# Nanobody variants against a NIPSNAP domain-containing protein

Target, a NIPSNAP domain-containing protein: MRGEDNMLVEMRTYRITAGKVPEFLKIYQDEGLGIITQYARLRGCWTQDSGTLNSVVFWWAYDDYSHRAAQRERLAADPQWQAFTPRIVPYLEHQESVFLVPAAFCPDV

Starting nanobody (VHH), numbered sequentially along the chain: QLQLVESGGGLVQAGGSMRLSCAASRNTTGYIVGWHRQAPGKQRELVAKIYSDVLVYADSVKGRFTISRDNTKNTVYLQMNSLKVEDTAVYYCAATVIFTTDLYWGQGTQVTVSS

Computed backbone of the complex, before any changes:
Amino acid sequence: MRGEDNMLVEMRTYRITAGKVPEFLKIYQDEGLGIITQYARLRGCWTQDSGTLNSVVFWWAYDDYSHRAAQRERLAADPQWQAFTPRIVPYLEHQESVFLVPAAFCPDV
Amino acid sequence: QLQLVESGGGLVQAGGSMRLSCAASRNTTGYIVGWHRQAPGKQRELVAKIYSDVLVYADSVKGRFTISRDNTKNTVYLQMNSLKVEDTAVYYCAATVIFTTDLYWGQGTQVTVSS
Repeated sequence: MRGEDNMLVEMRTYRITAGKVPEFLKIYQDEGLGIITQYARLRGCWTQDSGTLNSVVFWWAYDDYSHRAAQRERLAADPQWQAFTPRIVPYLEHQESVFLVPAAFCPDV
Repeated sequence: QLQLVESGGGLVQAGGSMRLSCAASRNTTGYIVGWHRQAPGKQRELVAKIYSDVLVYADSVKGRFTISRDNTKNTVYLQMNSLKVEDTAVYYCAATVIFTTDLYWGQGTQVTVSS
């Protein structure tokens, strides 16, 4: 039911080393995705086909800002996540975060 | 808040060595800590970064510069060897937590390499 749309989306955009997006996505899928999805709801993941090239965009959903803060703290403390994050640091050239709140007509995301 | 203070810059002859220090106001475990530099009229560029046991270097400094960390002193070092005139820049220490947008900068330290 869309009447429960107390939802916060964090759009995280990563600029990746040129030519390394497929390698980054494979590592993330194989080693990181199963961990982070215990703490946040994945609503989408895209590669940018224009604008800033070599960019990957994630949409992470949370109930609200308090929920996000708690879940990010738990994620950061998770030993499996701590073991994963060094695997992707060489690929990350830049990271950005934008918070989004769905409009009333937004499809179920 | 995290405060970063750079030291160790100065004047050095080409071919020489210099070590920069980045002292943090608290433990930087969990931070990506890096050195960036900005020459006059140029954009700031990454020189090196350290996260856990992962070390990343710009191509222009590989084999000449070494980043390291002393967790007992909350300090990250940049050892610069075989210095070249083109290494002349203001060197900045920066720190961020992976997957956040918070980015903390020091005030910078000047490195001048004379021929």

All structures and outcomes below were predicted computationally, and none was checked by experiment.

## Trial 1: Phe99→Ile

Phe99→Ile, in the binder's CDR3 loop, performed about as well in silico as the starting design, which served as the parent sequence. Neither could be placed reliably on the target, so no contacts were available to interpret the swap of an aromatic ring for a branched aliphatic chain. The mutation was not kept.

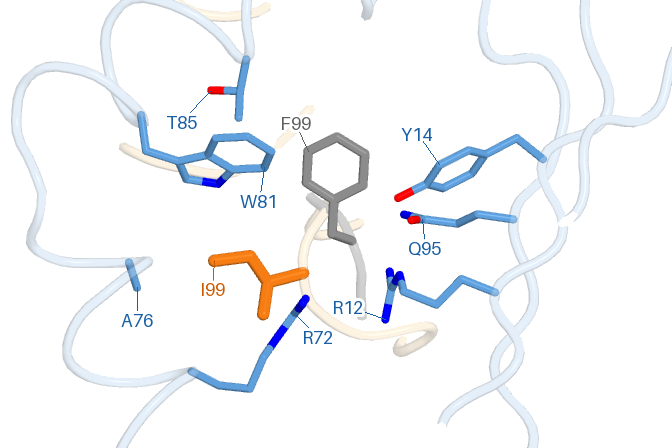
Phe99→Ile, with the old side chain in gray, the new one in orange and target residues, including Arg12, Arg72 and Trp81, in blue. Throughout, dashed lines are the polar contacts of just the one model drawn; some don't hold up in repeat predictions, and the text doesn't count them.

## Trial 2: Ile98→Thr

The CDR3 mutation Ile98→Thr underperformed in silico and was dropped. Threonine made the side chain smaller and more polar, but the binding mode was uncertain both before and after, leaving the result without a structural explanation.

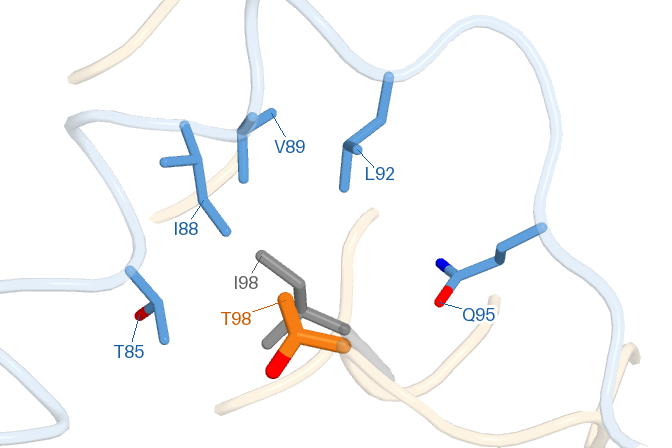
Ile98→Thr with target Thr85, Ile88, Val89, Leu92 and Gln95.

## Trial 3: Leu103→Glu

Leu103→Glu, further along CDR3, was predicted to stabilize the complex, and this variant became the parent sequence. The nanobody now took up a defined position in which its Glu103 only grazed target His94. So marginal a contact did not explain the gain, although glutamate may have suited the edge of the interface better than hydrophobic leucine.

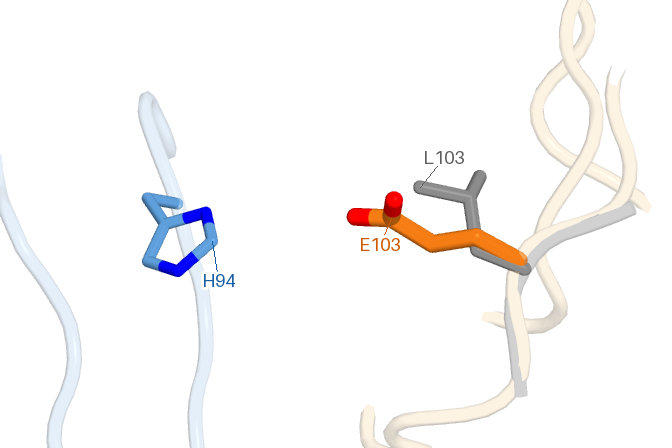
Leu103→Glu with target His94.

## Trial 4: Thr101→Tyr

Thr101→Tyr in CDR3 made little difference in silico, so the parent sequence stood. Both side chains rested against target Ser97. The aromatic ring found no additional partner, which suggested that its bulk was tolerated in this background without being useful.

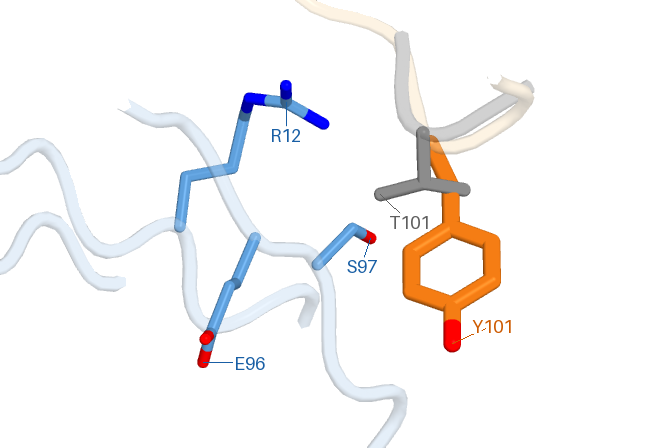
Thr101→Tyr with target Arg12, Glu96 and Ser97.

## Trial 5: Phe99→Gln

With Phe99→Gln in CDR3, predicted stability stayed about level, and the parent sequence was retained. Binder Phe99 had made backbone hydrogen bonds to target Arg12, Arg72 and Gln95 while nestling against Tyr14, Trp81, Thr85 and Ile88. Glutamine kept only the backbone bond to Arg72 but added a side-chain hydrogen bond to the same residue. That polar contact may have offset the losses.

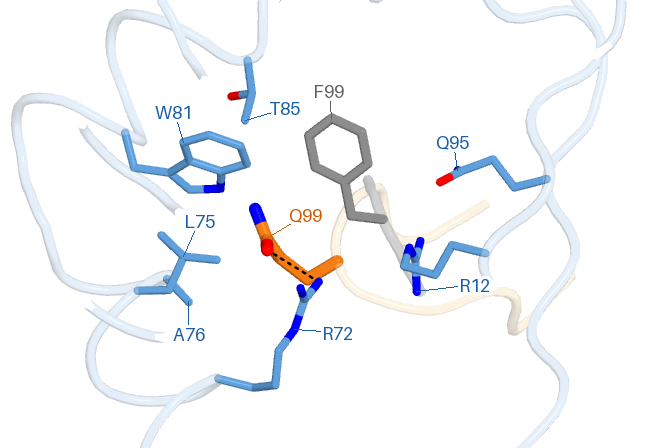
Phe99→Gln among target residues including Arg12, Arg72 and Trp81.

## Trial 6: Phe99→Arg and Thr100→Asn

Together, the CDR3 mutations Phe99→Arg and Thr100→Asn were predicted to destabilize the complex, and neither was kept. Binder Arg99 retained the backbone bond to target Arg12, hydrogen-bonded to the backbone of Arg72 and lay against Arg72 and Ala76. However, it lost phenylalanine's packing partners and brought a positive charge close to that of Arg72.

Binder Asn100 lost threonine's backbone bond to target Gln95 and only skimmed Arg12 and Gln95. Nearby, binder Ile98 traded contact with target Ile88 for a backbone bond to Arg12, and binder Thr101 gained contact with target Gln95. Charge repulsion plausibly contributed, but the effects of the two mutations could not be separated.

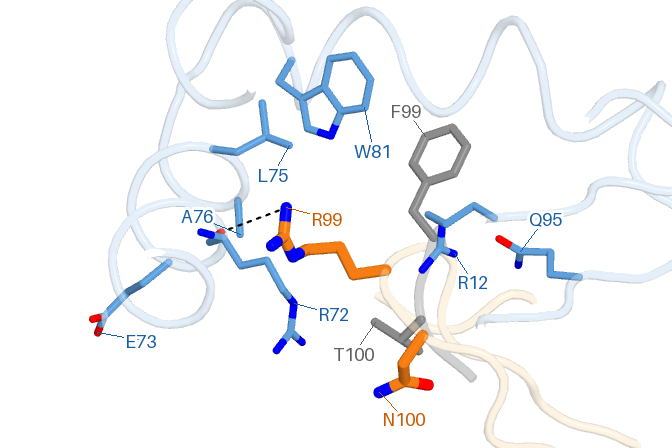
Phe99→Arg and Thr100→Asn with target residues including Arg12, Arg72, Ala76 and Gln95.

## Trial 7: Phe99→Leu

Phe99→Leu underperformed the parent sequence in silico and was set aside. Of this CDR3 position's contacts, leucine preserved only the backbone bond to target Arg72 and the packing against Trp81. Binder Ile98 also lost touch with target Ile88. Leucine apparently gave up much of what phenylalanine provided and, unlike glutamine, could offer no side-chain hydrogen bond in return.

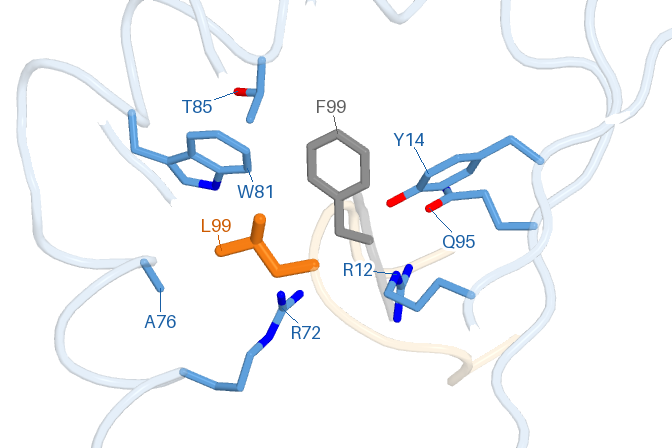
Phe99→Leu with target residues including Tyr14, Arg72 and Trp81.

## Trial 8: Thr100→Trp

The CDR3 mutation Thr100→Trp was roughly neutral in silico and was not adopted. The backbone hydrogen bond to target Gln95 persisted, and tryptophan additionally leaned against target Arg72. The main chain may therefore have mattered more here than the size of the side chain.

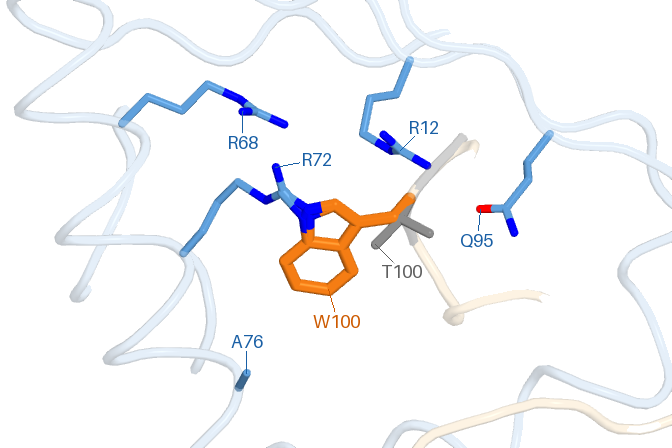
Thr100→Trp with target residues including Arg68, Arg72 and Gln95.

## Trial 9: Val97→Asp

Val97→Asp in CDR3 outperformed the parent sequence by a wide margin in silico and was carried forward. Valine had scarcely reached target Gln95, whereas aspartate formed a backbone hydrogen bond to it. Binder Thr96 also came to rest against Gln95, and binder Ile98 gained backbone bonds to target Arg12 and Gln95.

In exchange, Ile98 lost its packing with target Ile88, and binder Phe99 lost contact with target Tyr14 and Trp81. Because the new bonds involved the backbone, aspartate probably acted indirectly, favoring a loop shape that fitted the target strands bearing Arg12 and Gln95.

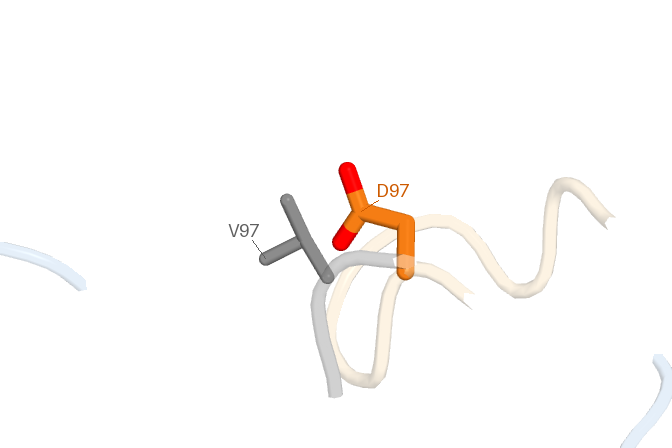
Val97→Asp, with no target residue near enough to be drawn.

## Trial 10: Thr101→Gln

Thr101→Gln in CDR3 was predicted to destabilize the complex strongly and was rejected. Threonine had sat against target Gln95 and Glu96. Glutamine kept those contacts, reached Ser97 and hydrogen-bonded to the backbone of Glu96 and Ser97.

Elsewhere, binder Thr96 lost its contact with target Gln95, and the backbone bonds from binder Asp97 to Gln95 and from binder Ile98 to target Arg12 disappeared. The longer side chain seemed to gain its local bonds at the expense of the rest of the loop.

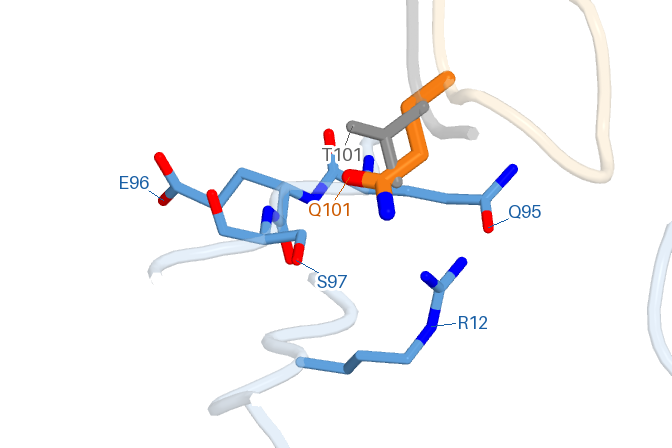
Thr101→Gln with target Arg12, Gln95, Glu96 and Ser97.

## Trial 11: Lys49→Leu and Thr101→Arg

Combining Lys49→Leu in CDR2 with Thr101→Arg in CDR3 gave a variant that greatly underperformed in silico and was discarded. It had no dependable placement on the target. In the parent sequence, Lys49 had hydrogen-bonded to the backbone of target Val89 and Leu92 and lain against Val89, while binder Thr101 had contacted target Gln95 and Glu96. Leucine lacked the amino group for those bonds, and arginine may have crowded the target strand. Either or both could have been responsible.

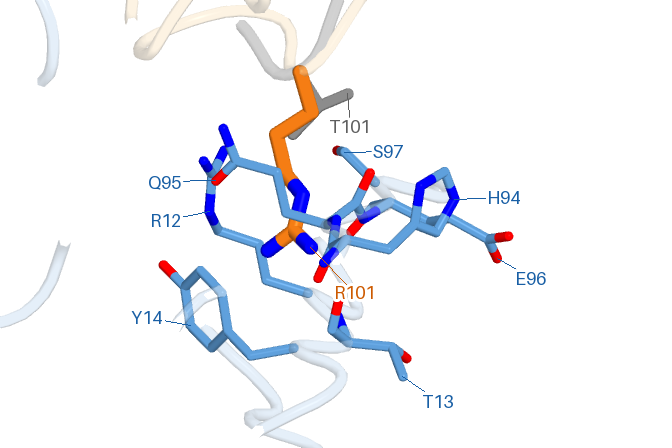
Thr101→Arg laid onto the parent sequence's pose, with target residues including Arg12, Gln95 and Glu96.

## Trial 12: Thr96→Arg

Predicted stability fell with Thr96→Arg in CDR3, so threonine stayed. Arginine contacted target Gln95 as threonine had, but neighboring binder Asp97 lost its backbone bond to that residue. The larger side chain may have nudged the loop out of alignment.

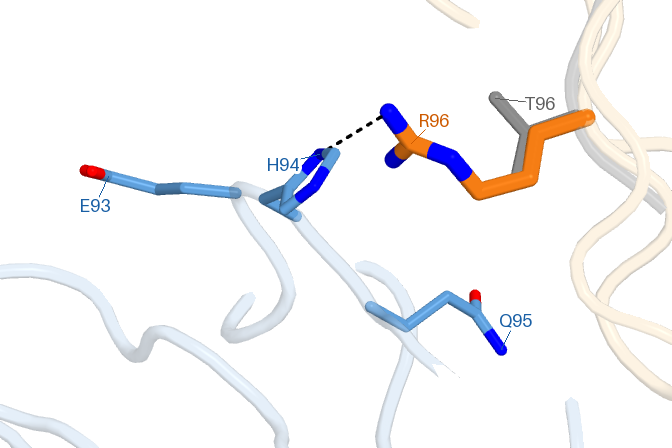
Thr96→Arg with target Glu93, His94 and Gln95.

## Trial 13: Tyr51→Gln

In CDR2, Tyr51→Gln was predicted to destabilize the complex severely and was not kept. Tyrosine had hydrogen-bonded to target Thr85 and covered Thr85, Pro86 and Val89 on a helical stretch. With glutamine, no clear binding mode emerged. Although capable of hydrogen bonding, glutamine probably could not replace the ring's broad contact with this largely nonpolar patch.

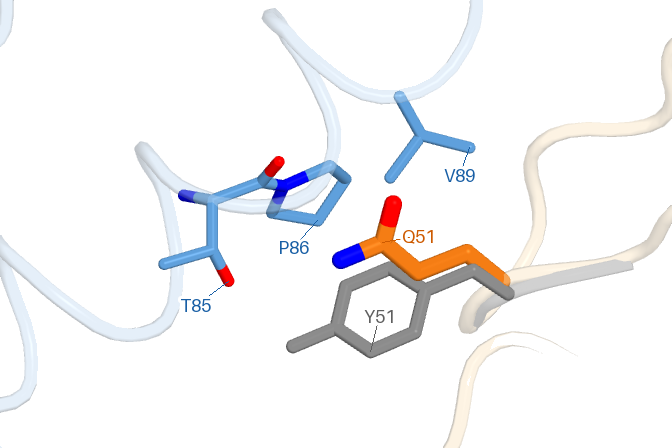
Tyr51→Gln laid onto the parent sequence's pose, with target Thr85, Pro86 and Val89.

## Trial 14: Thr101→Glu

Thr101→Glu in CDR3 underperformed heavily in silico, leaving the parent sequence unchanged. Threonine had fitted against target Gln95 and Glu96, whereas the variant could not be positioned with confidence. Repulsion from Glu96 may have contributed, but uncharged glutamine had also fared poorly in this background, pointing to side-chain length as a shared problem.

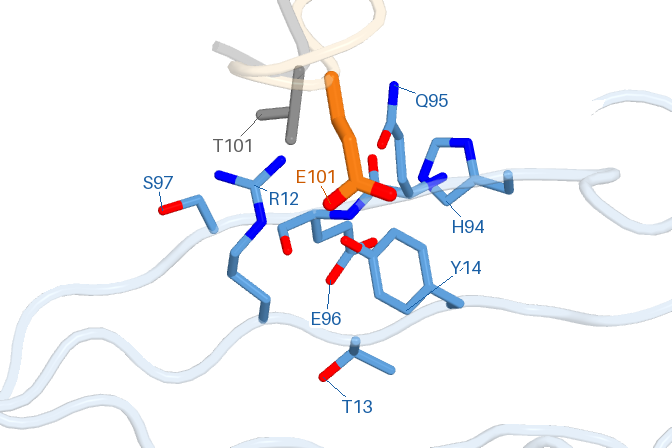
Thr101→Glu laid onto the parent sequence's pose, with target residues including Gln95, Glu96 and Ser97.

## Trial 15: Phe99→Gln and Thr101→Ala

The CDR3 pair Phe99→Gln and Thr101→Ala outperformed the parent sequence in silico, and both mutations were carried forward. Binder Phe99 had lain against target Arg72, Leu75 and Ala76, with backbone bonds to Arg12 and Arg72. Glutamine kept those bonds and the Ala76 contact, and added a side-chain hydrogen bond to Arg72. Binder Ala101 preserved threonine's contacts with target Gln95 and Glu96.

The gain came even though binder Thr96 lost its packing and Asp97 its backbone bond with target Gln95, and binder Ile98 lost contact with target Leu92. A polar partner for Arg72 and a compact residue beside the strand may have worked together. Neither could be credited alone, since Phe99→Gln had been neutral in an earlier background and alanine was never tried separately.

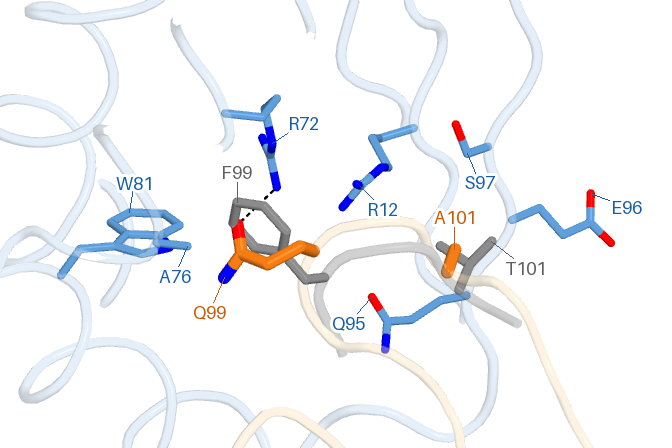
Phe99→Gln and Thr101→Ala with target residues including Arg12, Arg72, Ala76, Gln95 and Glu96.

## Trial 16: Ser52→Trp and Ile98→His

Ser52→Trp in CDR2, paired with Ile98→His in CDR3, was predicted to destabilize the complex greatly, and both were dropped. Serine had rested against target Pro86, whereas tryptophan found no consistent partner. Binder His98 kept isoleucine's contact with target Thr85 and added a backbone bond to Arg12 and a side-chain bond to Gln95. Binder Thr96 also regained contact with target Gln95.

These added contacts did not explain the decline. A poor fit of tryptophan near Pro86 or the cost of burying a polar histidine may have outweighed them, but neither mutation was tested alone.

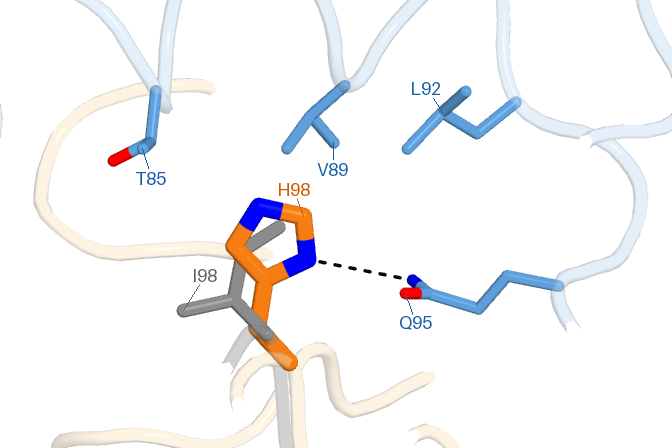
Ile98→His with target Thr85, Val89, Leu92 and Gln95.

## Final design and what the predictions favored

The best design came from trial 15 and carried Val97→Asp, Phe99→Gln, Thr101→Ala and Leu103→Glu. It far outperformed the starting design in silico, and its interface was predicted with confidence.

Final sequence: QLQLVESGGGLVQAGGSMRLSCAASRNTTGYIVGWHRQAPGKQRELVAKIYSDVLVYADSVKGRFTISRDNTKNTVYLQMNSLKVEDTAVYYCAATDIQTADEYWGQGTQVTVSS

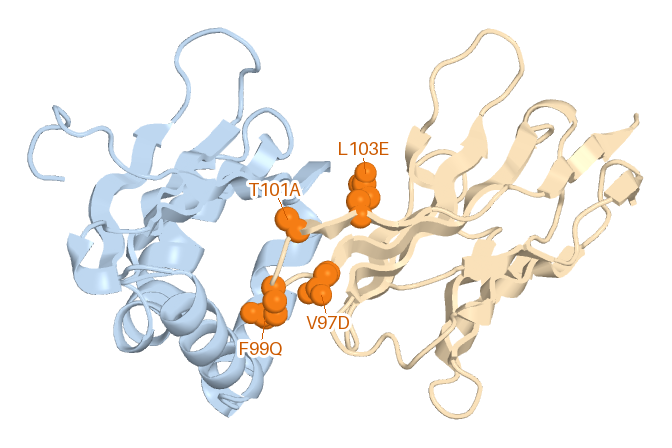
The whole final complex, with the target in pale blue, the binder in pale orange and side chains that differ from the start as orange spheres.

The predictions favored a binder that covered the target's helical patch at Thr85, Pro86, Val89 and Pro90, mainly with CDR2. Binder Tyr51 supplied an aromatic ring and a hydrogen bond, Lys49 donated hydrogen bonds to the target backbone, and small Ser52 sat against target Pro86. Binder Ile32 in CDR1 and Val54 and Val56 in CDR2 added hydrophobic contacts, though none of these was varied.

In CDR3, the favored combination was hydrophobic Ile98 against target Thr85, neutral polar Gln99 bonding to target Arg12 and Arg72, and compact Ala101 against target Gln95 and Glu96. Acidic residues at binder positions 97 and 103 each helped, although neither was a main contact in the final complex.

The predictions disfavored glutamine at binder position 51, arginine at 96, leucine at 99 and, in the poorly defined starting complex, threonine at 98. Once Asp97 was present, long side chains at 101 were also disfavored. Binder Leu49, Trp52, His98, Arg99, Asn100 and Arg101 appeared only in underperforming pairs, so the evidence against each was weaker. Overall, the fit of the whole CDR3 loop seemed to matter more than extra contacts at any one residue.